# Reshaping a minibinder's interface with superoxide reductase

The target is a bacterial superoxide reductase, an iron enzyme that converts superoxide to hydrogen peroxide. Its binding site spans several β-strands and neighboring loops, mixing aromatic and charged side chains.

Target sequence: MGDWKNEKHVPGIHVERKDGELVIKTIIGEEIEHPNTLEHHIAWIKVFFQPEGFKFPIEVGSFEFNAHGEEEVFTKPEVVATVKTDKKGTVYAMSYCNIHGLWENSEEV

Starting binder, 75 residues: MAVYAYEYDEDTEVRVIIFRKNGRYHALIQLYPKVSDDKGRNLLDQEEVELDPDIDEEEAERQAKEAAERFIARQ

Predicted complex (target, then binder):
């Protein structure tokens, strides 16, 4: 059988370029939902854009997913960053599961 | 992504990511066990350091290395 950890943890990256904007949606557990309890959750994500020809990524956003069931309130592990740019480059996403650690993905845009 | 790695011991390493945030260079310093890239990595400790303003990339790399050395020394 396959290893379901990658499908739950690797951040999904979906990018749309529209009217001089790069709309970056990241979502963890898109295909196979990740647990969202106090004991086991996706805690945070950092999103970067590295323009083509630039040596370093630029952090375009970060988010802490801090509600894990109190009063039946849950923060979904997804975020949208809208970046005004015409530049090509690479999107990087870095997320953290409090049980299974650090997970990363990238996408050229 | 500009990533620099330092071996901490046989089983762990320190990773340093240099990036731009709010007009400054930052160094994200992470300690974790050695694992393949196709697996998640347990994060044993982490620190983000904002580097001096108005520096070039060579100075940013130097400052990030110094931050990593301080991070390692206090582990």
């Amino acid at each position: 059988m396959g290893d379901w950890k990658n499908e739950k943890h690797v951040p999904g990256i979906h990018v749309e370029r529209k009217d001089g904007e790069l709309v970056i949606k990241t979502i963890i557990g898109e295909e196979i939902e990740h647990p969202n309890t106090l004991e086991h959750h996706i805690a945070w994500i950092k999103v970067f854009f590295q323009p083509e020809g630039f040596k370093f990524p630029i952090e375009v956003g970060s988010f802490e997913f801090n509600a894990h069931g109190e009063e039946e309130v849950f923060t979904k592990p997804e975020v949208v960053a809208t970046v005004k740019t015409d530049k090509k480059g690479t999107v990087y996403a870095m997320s953290y599961c409090n049980i299974h650690g650090l997970w990363e993905n990238s996408e050229e845009v | 992504m500009a990533v620099y790695a330092y071996e901490y011991d046989e089983d762990t390493e320190v990773r340093v990511i240099i990036f731009r945030k709010n007009g400054r260079y930052h160094a994200l310093i992470q300690l974790y066990p050695k694992v393949s890239d196709d697996k998640g990595r347990n994060l044993l400790d982490q620190e983000e350091v904002e580097l001096d303003p108005d520096i070039d990339e060579e100075e940013a790399e130097r400052q990030a290395k110094e931050a990593a050395e301080r991070f390692i020394a206090r582990q």

All structures and outcomes here are model predictions, untested by experiment.

At the start, the binder's second strand forms backbone hydrogen bonds with target Pro57 and Glu59. Its first helix meets target Lys55 and Phe56, while a loop reaches target Leu102. Every swap is made in the binder, and each mutant is built on and compared with the baseline, the best design so far.

## Ala2→Leu, Leu28→Ala and Leu43→Lys

Computed against the baseline, this mutant is negative for binding. Leu2 adds contact with target Lys55, but Ala28 no longer reaches target Lys46 and Met94, and Lys43 gives up target Tyr96. The pose shifts, and binder Arg41 loses its backbone hydrogen bond to target Leu102. Removing two leucines' packing may outweigh the gain.

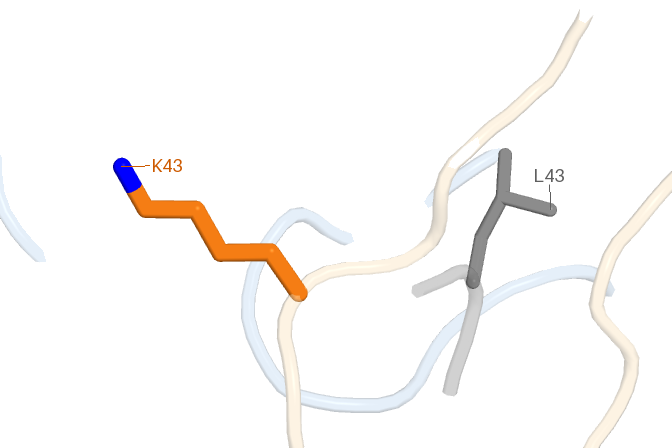
Leu43→Lys with the old binder overlaid on the new pose: old side chain gray, new one orange, and no target residue (blue in other close-ups) near enough to draw. These views use one predicted model apiece and draw its polar contacts as dashes; the text goes by what most predictions agree on, which may be fewer bonds.

## Ile17→Ala, Ile18→Leu and Asp38→Ser

Following these swaps, the complex shows impaired predicted binding. Ala17 loses a slight touch with target Met94, Leu18 stays against target Phe56, and Ser38 grazes target Trp103 instead of Asn6. Binder Met1 also loses a hydrogen bond to target Gln50. No single swap can be blamed.

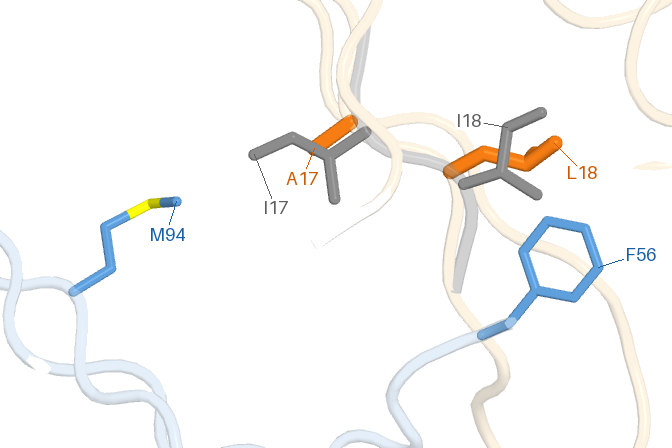
Ile18→Leu and Ile17→Ala, with target Phe56 and Met94.

## Lys39→His

Lys39→His is expected to leave binding as is. In the binder loop, lysine only brushes target Trp103, whereas the histidine ring rests against it and target Lys5. The added contact brings no clear benefit, so the baseline stays.

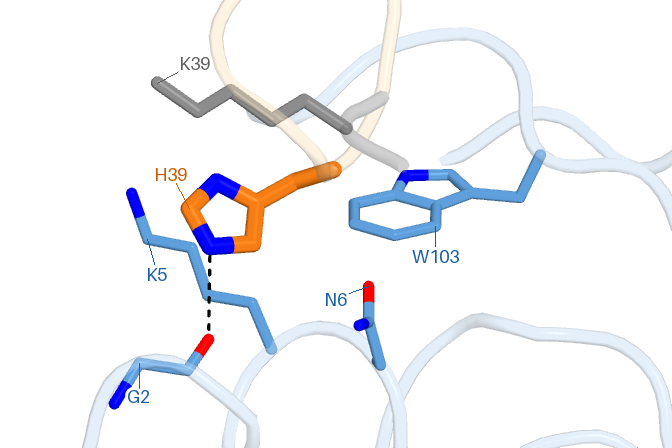
Lys39→His, with target Gly2, Lys5, Asn6 and Trp103.

## Leu43→Met

Per the model, binding after Leu43→Met moves neither up nor down. Methionine preserves this loop position's contact with target Tyr96 and adds target Leu102. Either hydrophobic side chain seems adequate, and leucine remains.

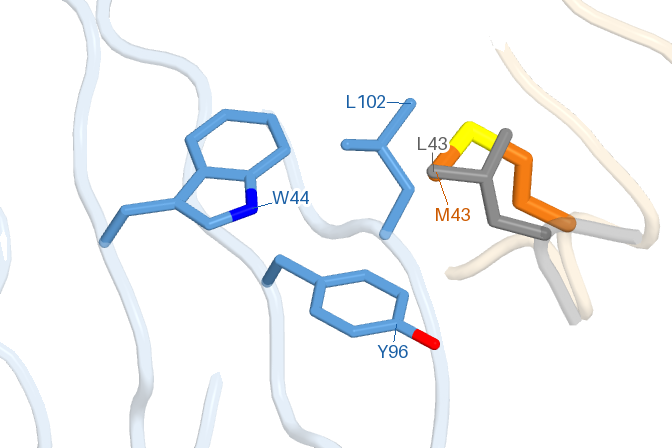
Leu43→Met, with target Trp44, Tyr96 and Leu102.

## Lys39→Arg

The modelled interface with Lys39→Arg is likely as good as the baseline's. Arginine keeps the positive charge and lies against target Asn6, Val10 and Trp103. As with histidine, touching more of this surface does not earn the swap a place.

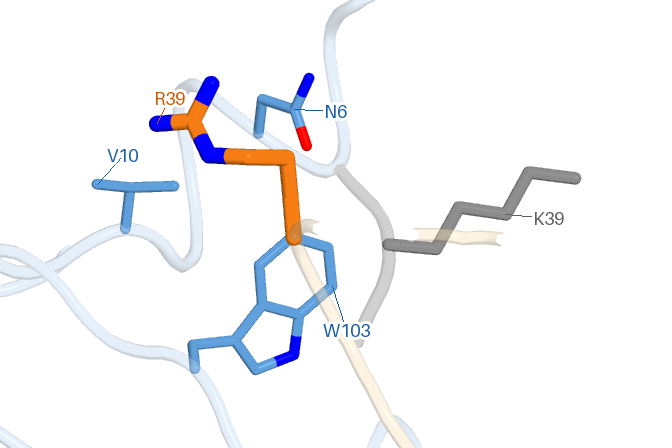
Lys39→Arg, with target Asn6, Val10 and Trp103.

## Arg15→Val, Asn42→Asp and Glu61→Asp

This mutant is predicted to engage the target less strongly than the baseline. Val15 cannot form arginine's salt bridge to target Glu104, and the shorter Asp61 loses the one to target Lys55. Asp42, like asparagine, only skims target His100 and Gly101. The two missing charge pairs are a plausible cause.

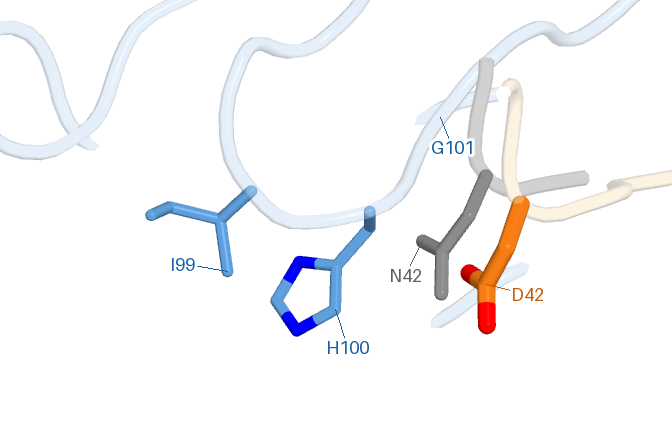
Asn42→Asp, with target Ile99, His100 and Gly101.

## Arg20→Phe, Leu28→Phe and Glu57→Leu

Set against the baseline, these swaps are computed to be strongly negative for binding. Phe20 keeps the strand's backbone hydrogen bonds but loses target Phe54, and Phe28 trades target Lys46 for Trp44. Leu57 still meets target Lys55 and Phe56, without glutamate's salt bridge. Binder Lys21 also loses its bridge to target Glu59. Greasier side chains may fit these charged surroundings poorly.

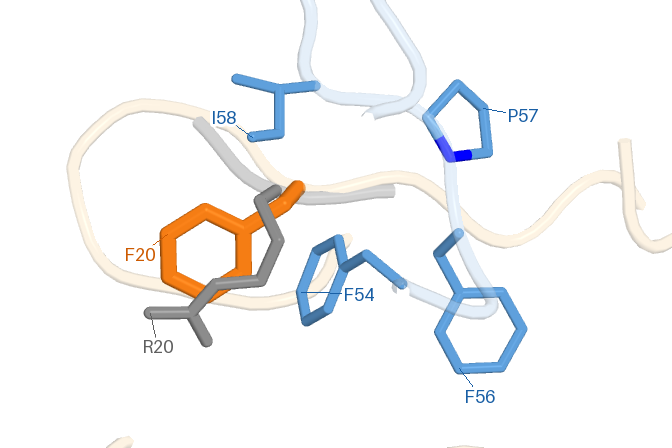
Arg20→Phe, with target Phe54, Phe56, Pro57 and Ile58.

## Phe19→Asn, Tyr25→Met and Gly40→Val

With these swaps, the modelled complex shows impaired binding. Phe19, on the second strand, spans target Phe48, Pro57 and Glu59; the small, polar asparagine reaches only the first two. Met25 keeps contact with target Phe56 and Val40 settles against target Trp103, while binder Ala2 loses target Phe56. Reduced nonpolar coverage may contribute.

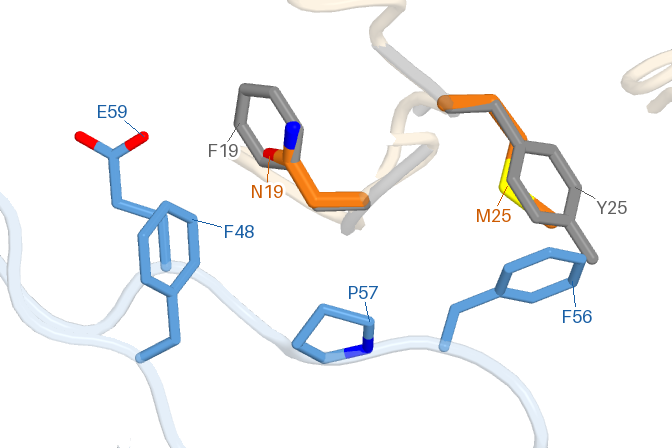
Phe19→Asn and Tyr25→Met, with target Phe48, Phe56, Pro57 and Glu59.

## Tyr4→Val, Phe19→Met and Gln30→Val

These swaps are expected to weaken binding. Val4 drops a faint contact with target Lys55, and Val30 fits against target Leu102. Met19, though hydrophobic, misses target Glu59 just as asparagine does. Phenylalanine's broad ring may matter, but the accompanying swaps leave that unproven.

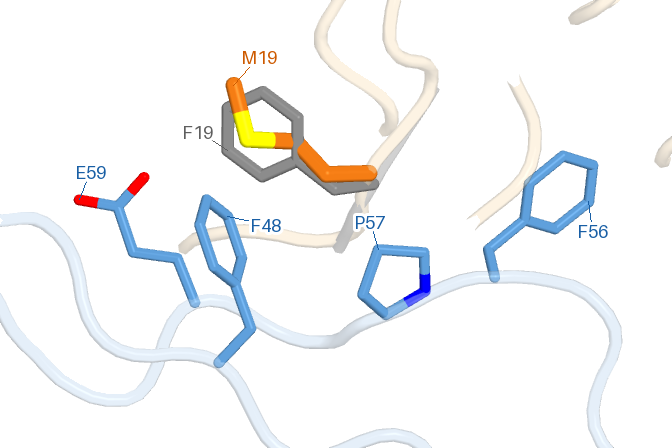
Phe19→Met, with target Phe48, Phe56, Pro57 and Glu59.

## Glu48→Trp

In the model, Glu48→Trp moves binding downward. Glu48, on the fourth strand, forms a salt bridge with target Lys46 despite lying near the like-charged target Glu59. Tryptophan merely leans on that lysine, and binder Leu28 loses contact with it. The charge pair appears worth more than the added bulk.

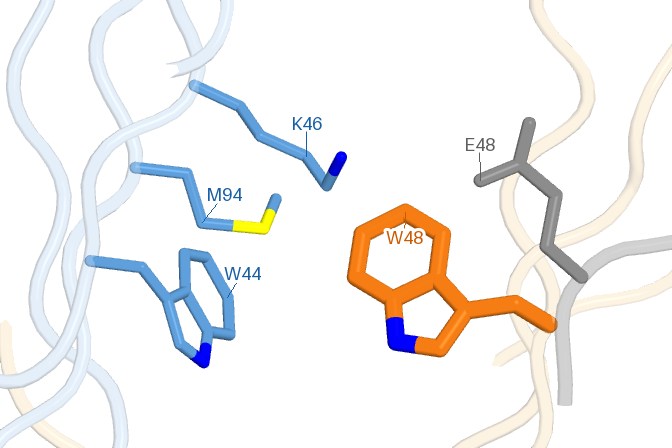
Glu48→Trp, with target Trp44, Lys46 and Met94.

## Asp38→Arg

With Asp38→Arg, the predicted interface is likely on a par with the baseline's. Aspartate only grazes target Asn6, and arginine finds no lasting partner. Reversing the charge probably matters little because this loop position is hardly engaged in this baseline.

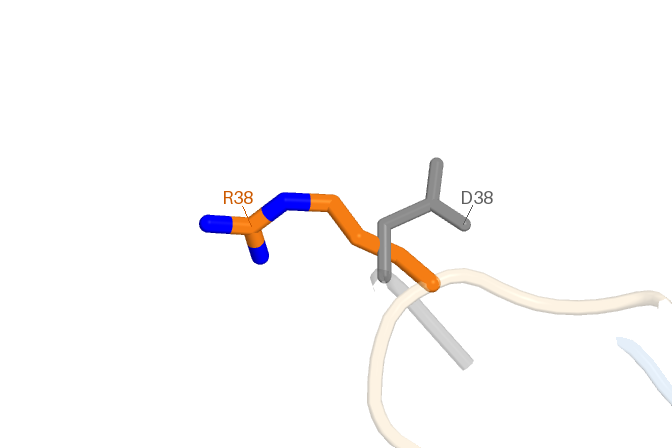
Asp38→Arg, with no target residue near enough to draw.

## Lys39→His, Arg41→Tyr and Glu57→Asp

This mutant is predicted to engage the target more strongly and becomes the baseline, carrying all three swaps forward. His39 rests on target Trp103. Tyr41 keeps the backbone hydrogen bond to target Leu102 and adds packing against it. Asp57 stays against target Lys55 and Phe56 but forgoes the salt bridge.

Binder Leu43 also gains target Leu102, and binder Glu61 gains target Phe56. Lys39→His is neutral alone, so the benefit presumably involves the other swaps or the combination.

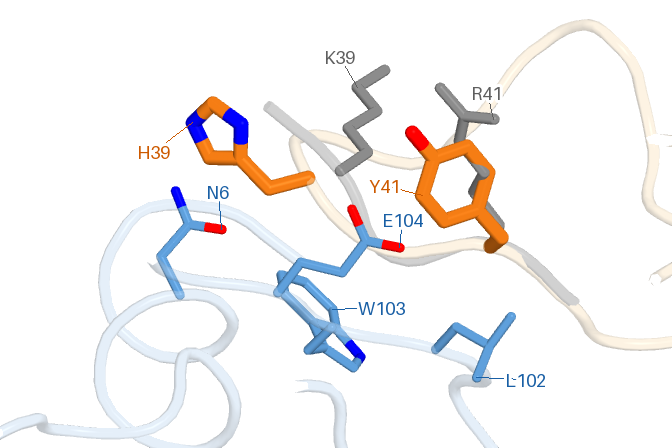
Arg41→Tyr and Lys39→His, with target Asn6, Leu102, Trp103 and Glu104.

## Asp57→Trp

Computed against the new baseline, Asp57→Trp is strongly negative for binding. Tryptophan touches the same target residues, Lys55 and Phe56, but binder Glu61, one helical turn away, loses its contact with that phenylalanine and its salt bridge to that lysine. The large ring may crowd out these interactions.

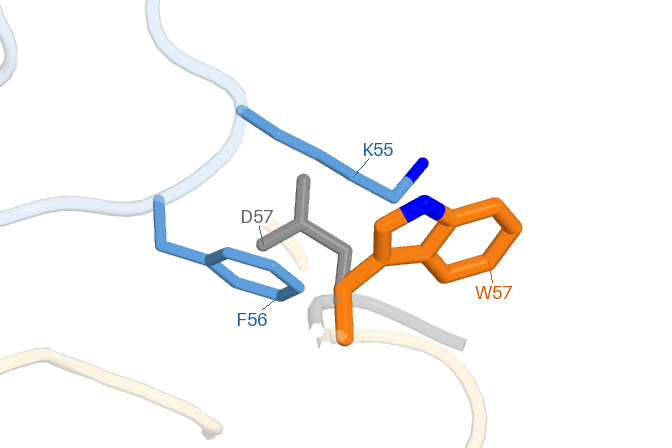
Asp57→Trp, with target Lys55 and Phe56.

## Glu61→Asp

Following Glu61→Asp alone, the complex shows weaker predicted binding. Aspartate keeps the salt bridge to target Lys55 this time, but no longer packs against target Phe56. Glutamate's extra methylene seems to supply reach that charge alone cannot replace.

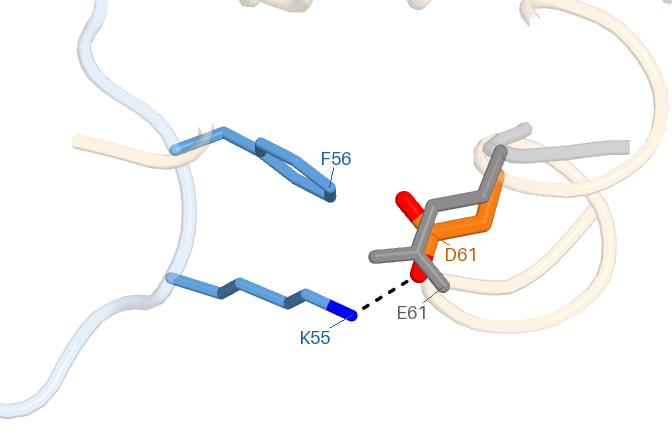
Glu61→Asp, with target Lys55 and Phe56.

## Asn42→Ile

Asn42→Ile is expected to improve binding, and it joins the baseline. Asparagine only skims target Ile99, His100 and Gly101, whereas isoleucine packs against that histidine. Binder Asp38 and Leu43 gain hydrogen bonds involving backbone atoms to target Lys5 and Tyr96, respectively, although Leu43 loses target Leu102. The β-branched side chain may help by seating the whole loop differently.

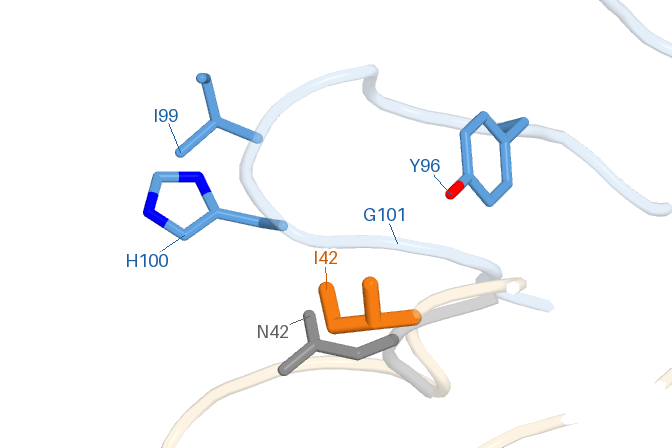
Asn42→Ile, with target Tyr96, Ile99, His100 and Gly101.

## Arg20→Gln

Per the model, Arg20→Gln leaves binding level, and arginine stays. Glutamine keeps both the backbone hydrogen bonds to target Pro57 and Glu59 and the packing on target Ile58. Binder Lys21 loses its salt bridge, while binder Met1 gains a hydrogen bond to target Gln50. Position 20 appears not to need its charge.

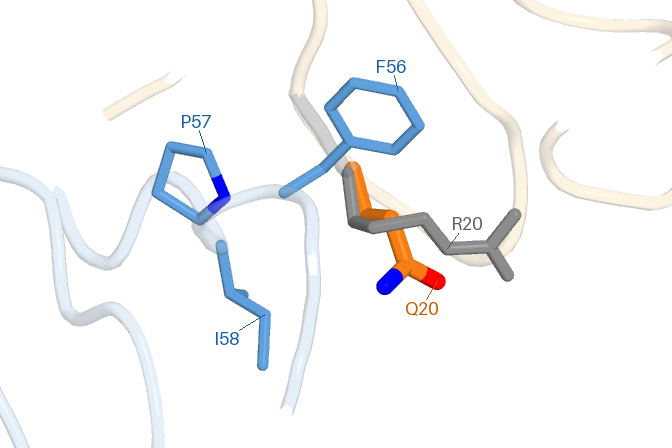
Arg20→Gln, with target Phe56, Pro57 and Ile58.

## Ile18→Trp, Phe19→His and Glu48→Ile

This mutant's modelled interface is likely far worse than the baseline's. Trp18 still meets target Phe56, but binder Glu61 loses that contact. His19 misses target Glu59, and Ile48 abandons the salt bridge to target Lys46. These losses echo earlier mutants, though their shares cannot be separated.

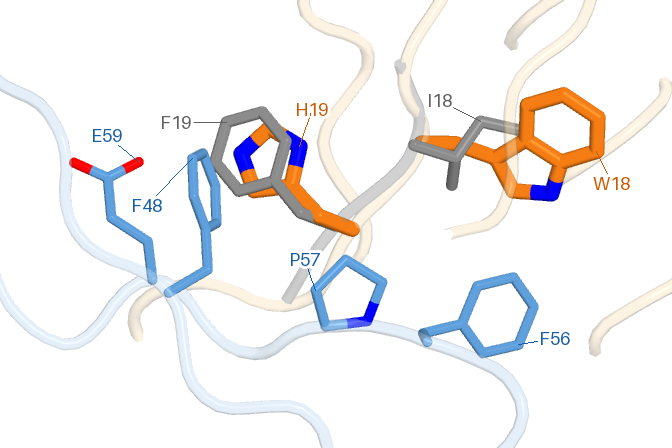
Phe19→His and Ile18→Trp, with target Phe48, Phe56, Pro57 and Glu59.

## Tyr41→Gln

The Tyr41→Gln mutant is predicted to engage the target more strongly and becomes the baseline. Glutamine keeps the backbone hydrogen bond to target Leu102 but gives up tyrosine's packing there. Binder Leu43 regains that leucine, while binder Ile42 loses target His100. These exchanges do not clearly explain the gain, but they suggest that position 41 needs no ring.

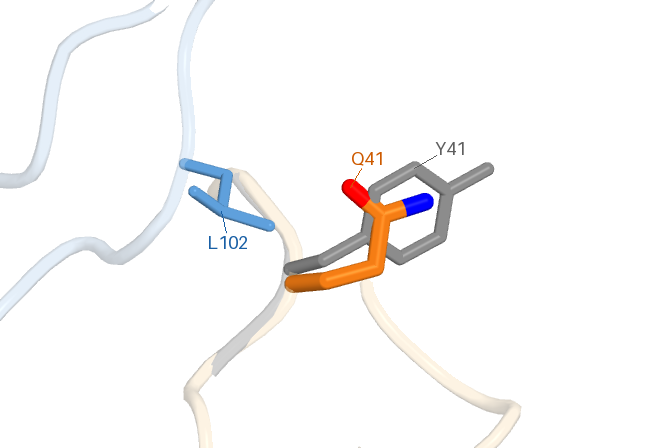
Tyr41→Gln, with target Leu102.

## Arg20→Gln, Asp38→Asn and Gln46→Met

Relative to the baseline, this mutant is computed to be negative for binding. Gln20 preserves arginine's contacts, and Met46 turns a slight touch on target Trp44 into packing. Asp38, however, now has both a salt bridge and a hydrogen bond to target Lys5, and neutral asparagine keeps neither. Binder His39 and Gly40 also lose target His100.

With Arg20→Gln neutral on an earlier baseline, a loosened loop is a reasonable suspect, though Met46 cannot be ruled out.

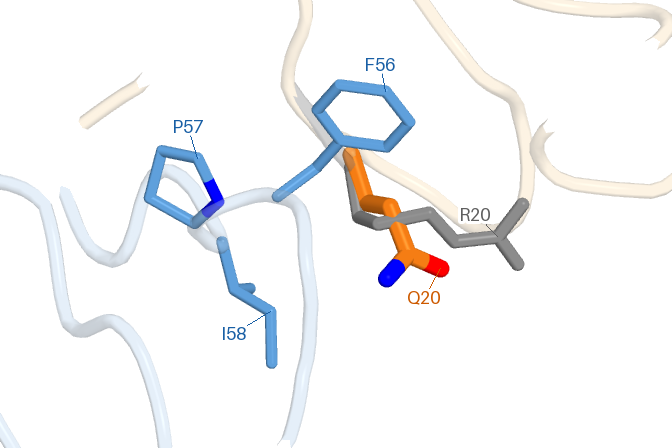
Arg20→Gln, with target Phe56, Pro57 and Ile58.

## The resulting binder

The best design carries Lys39→His, Arg41→Gln, Asn42→Ile and Glu57→Asp. Its predicted binding is far better than the starting binder's, and its interface is modelled with confidence.

Final sequence: MAVYAYEYDEDTEVRVIIFRKNGRYHALIQLYPKVSDDHGQILLDQEEVELDPDIDDEEAERQAKEAAERFIARQ

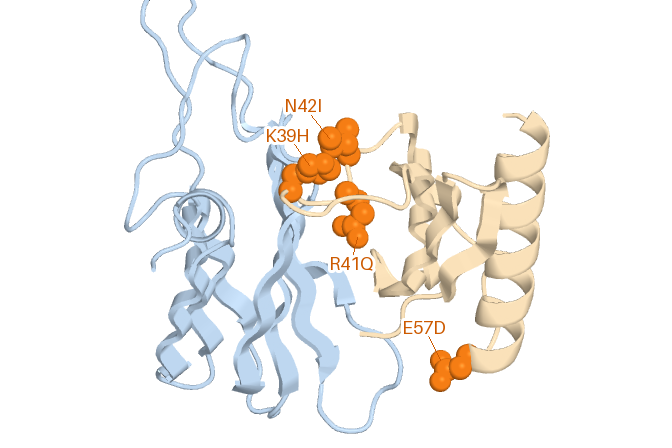
The final complex, with the target pale blue, the binder pale orange and the side chains that differ from the start as orange spheres.

## What this target wants from a binder

The predictions favor a strand held by backbone hydrogen bonds from binder position 20 to target Pro57 and Glu59, with either arginine or glutamine there. Binder Phe19 covers target Phe48, Pro57 and Glu59, binder Ile18 and Tyr25 meet target Phe56, and binder Leu28 lies on target Lys46 and Met94. These hydrophobic residues look worth keeping, although they are tested only in combined swaps.

Charge pairing is favored around them: binder Glu48 with target Lys46, binder Glu61 with target Lys55 and, less certainly, binder Arg15 with target Glu104. Position 61 benefits from glutamate's length, while position 57 accepts a compact aspartate.

In the binder loop, the predictions favor isoleucine at 42, glutamine over tyrosine at 41, and a hydrophobic residue at 43 against target Tyr96 and Leu102. Binder Gly40 and Gln41 form backbone hydrogen bonds to target His100 and Leu102, respectively. Position 39 tolerates several side chains, whereas Asp38 seems useful once it reaches target Lys5.

The models argue against tryptophan at binder positions 48 and 57, against shortening Glu61, and against assuming that more side-chain contact means tighter binding.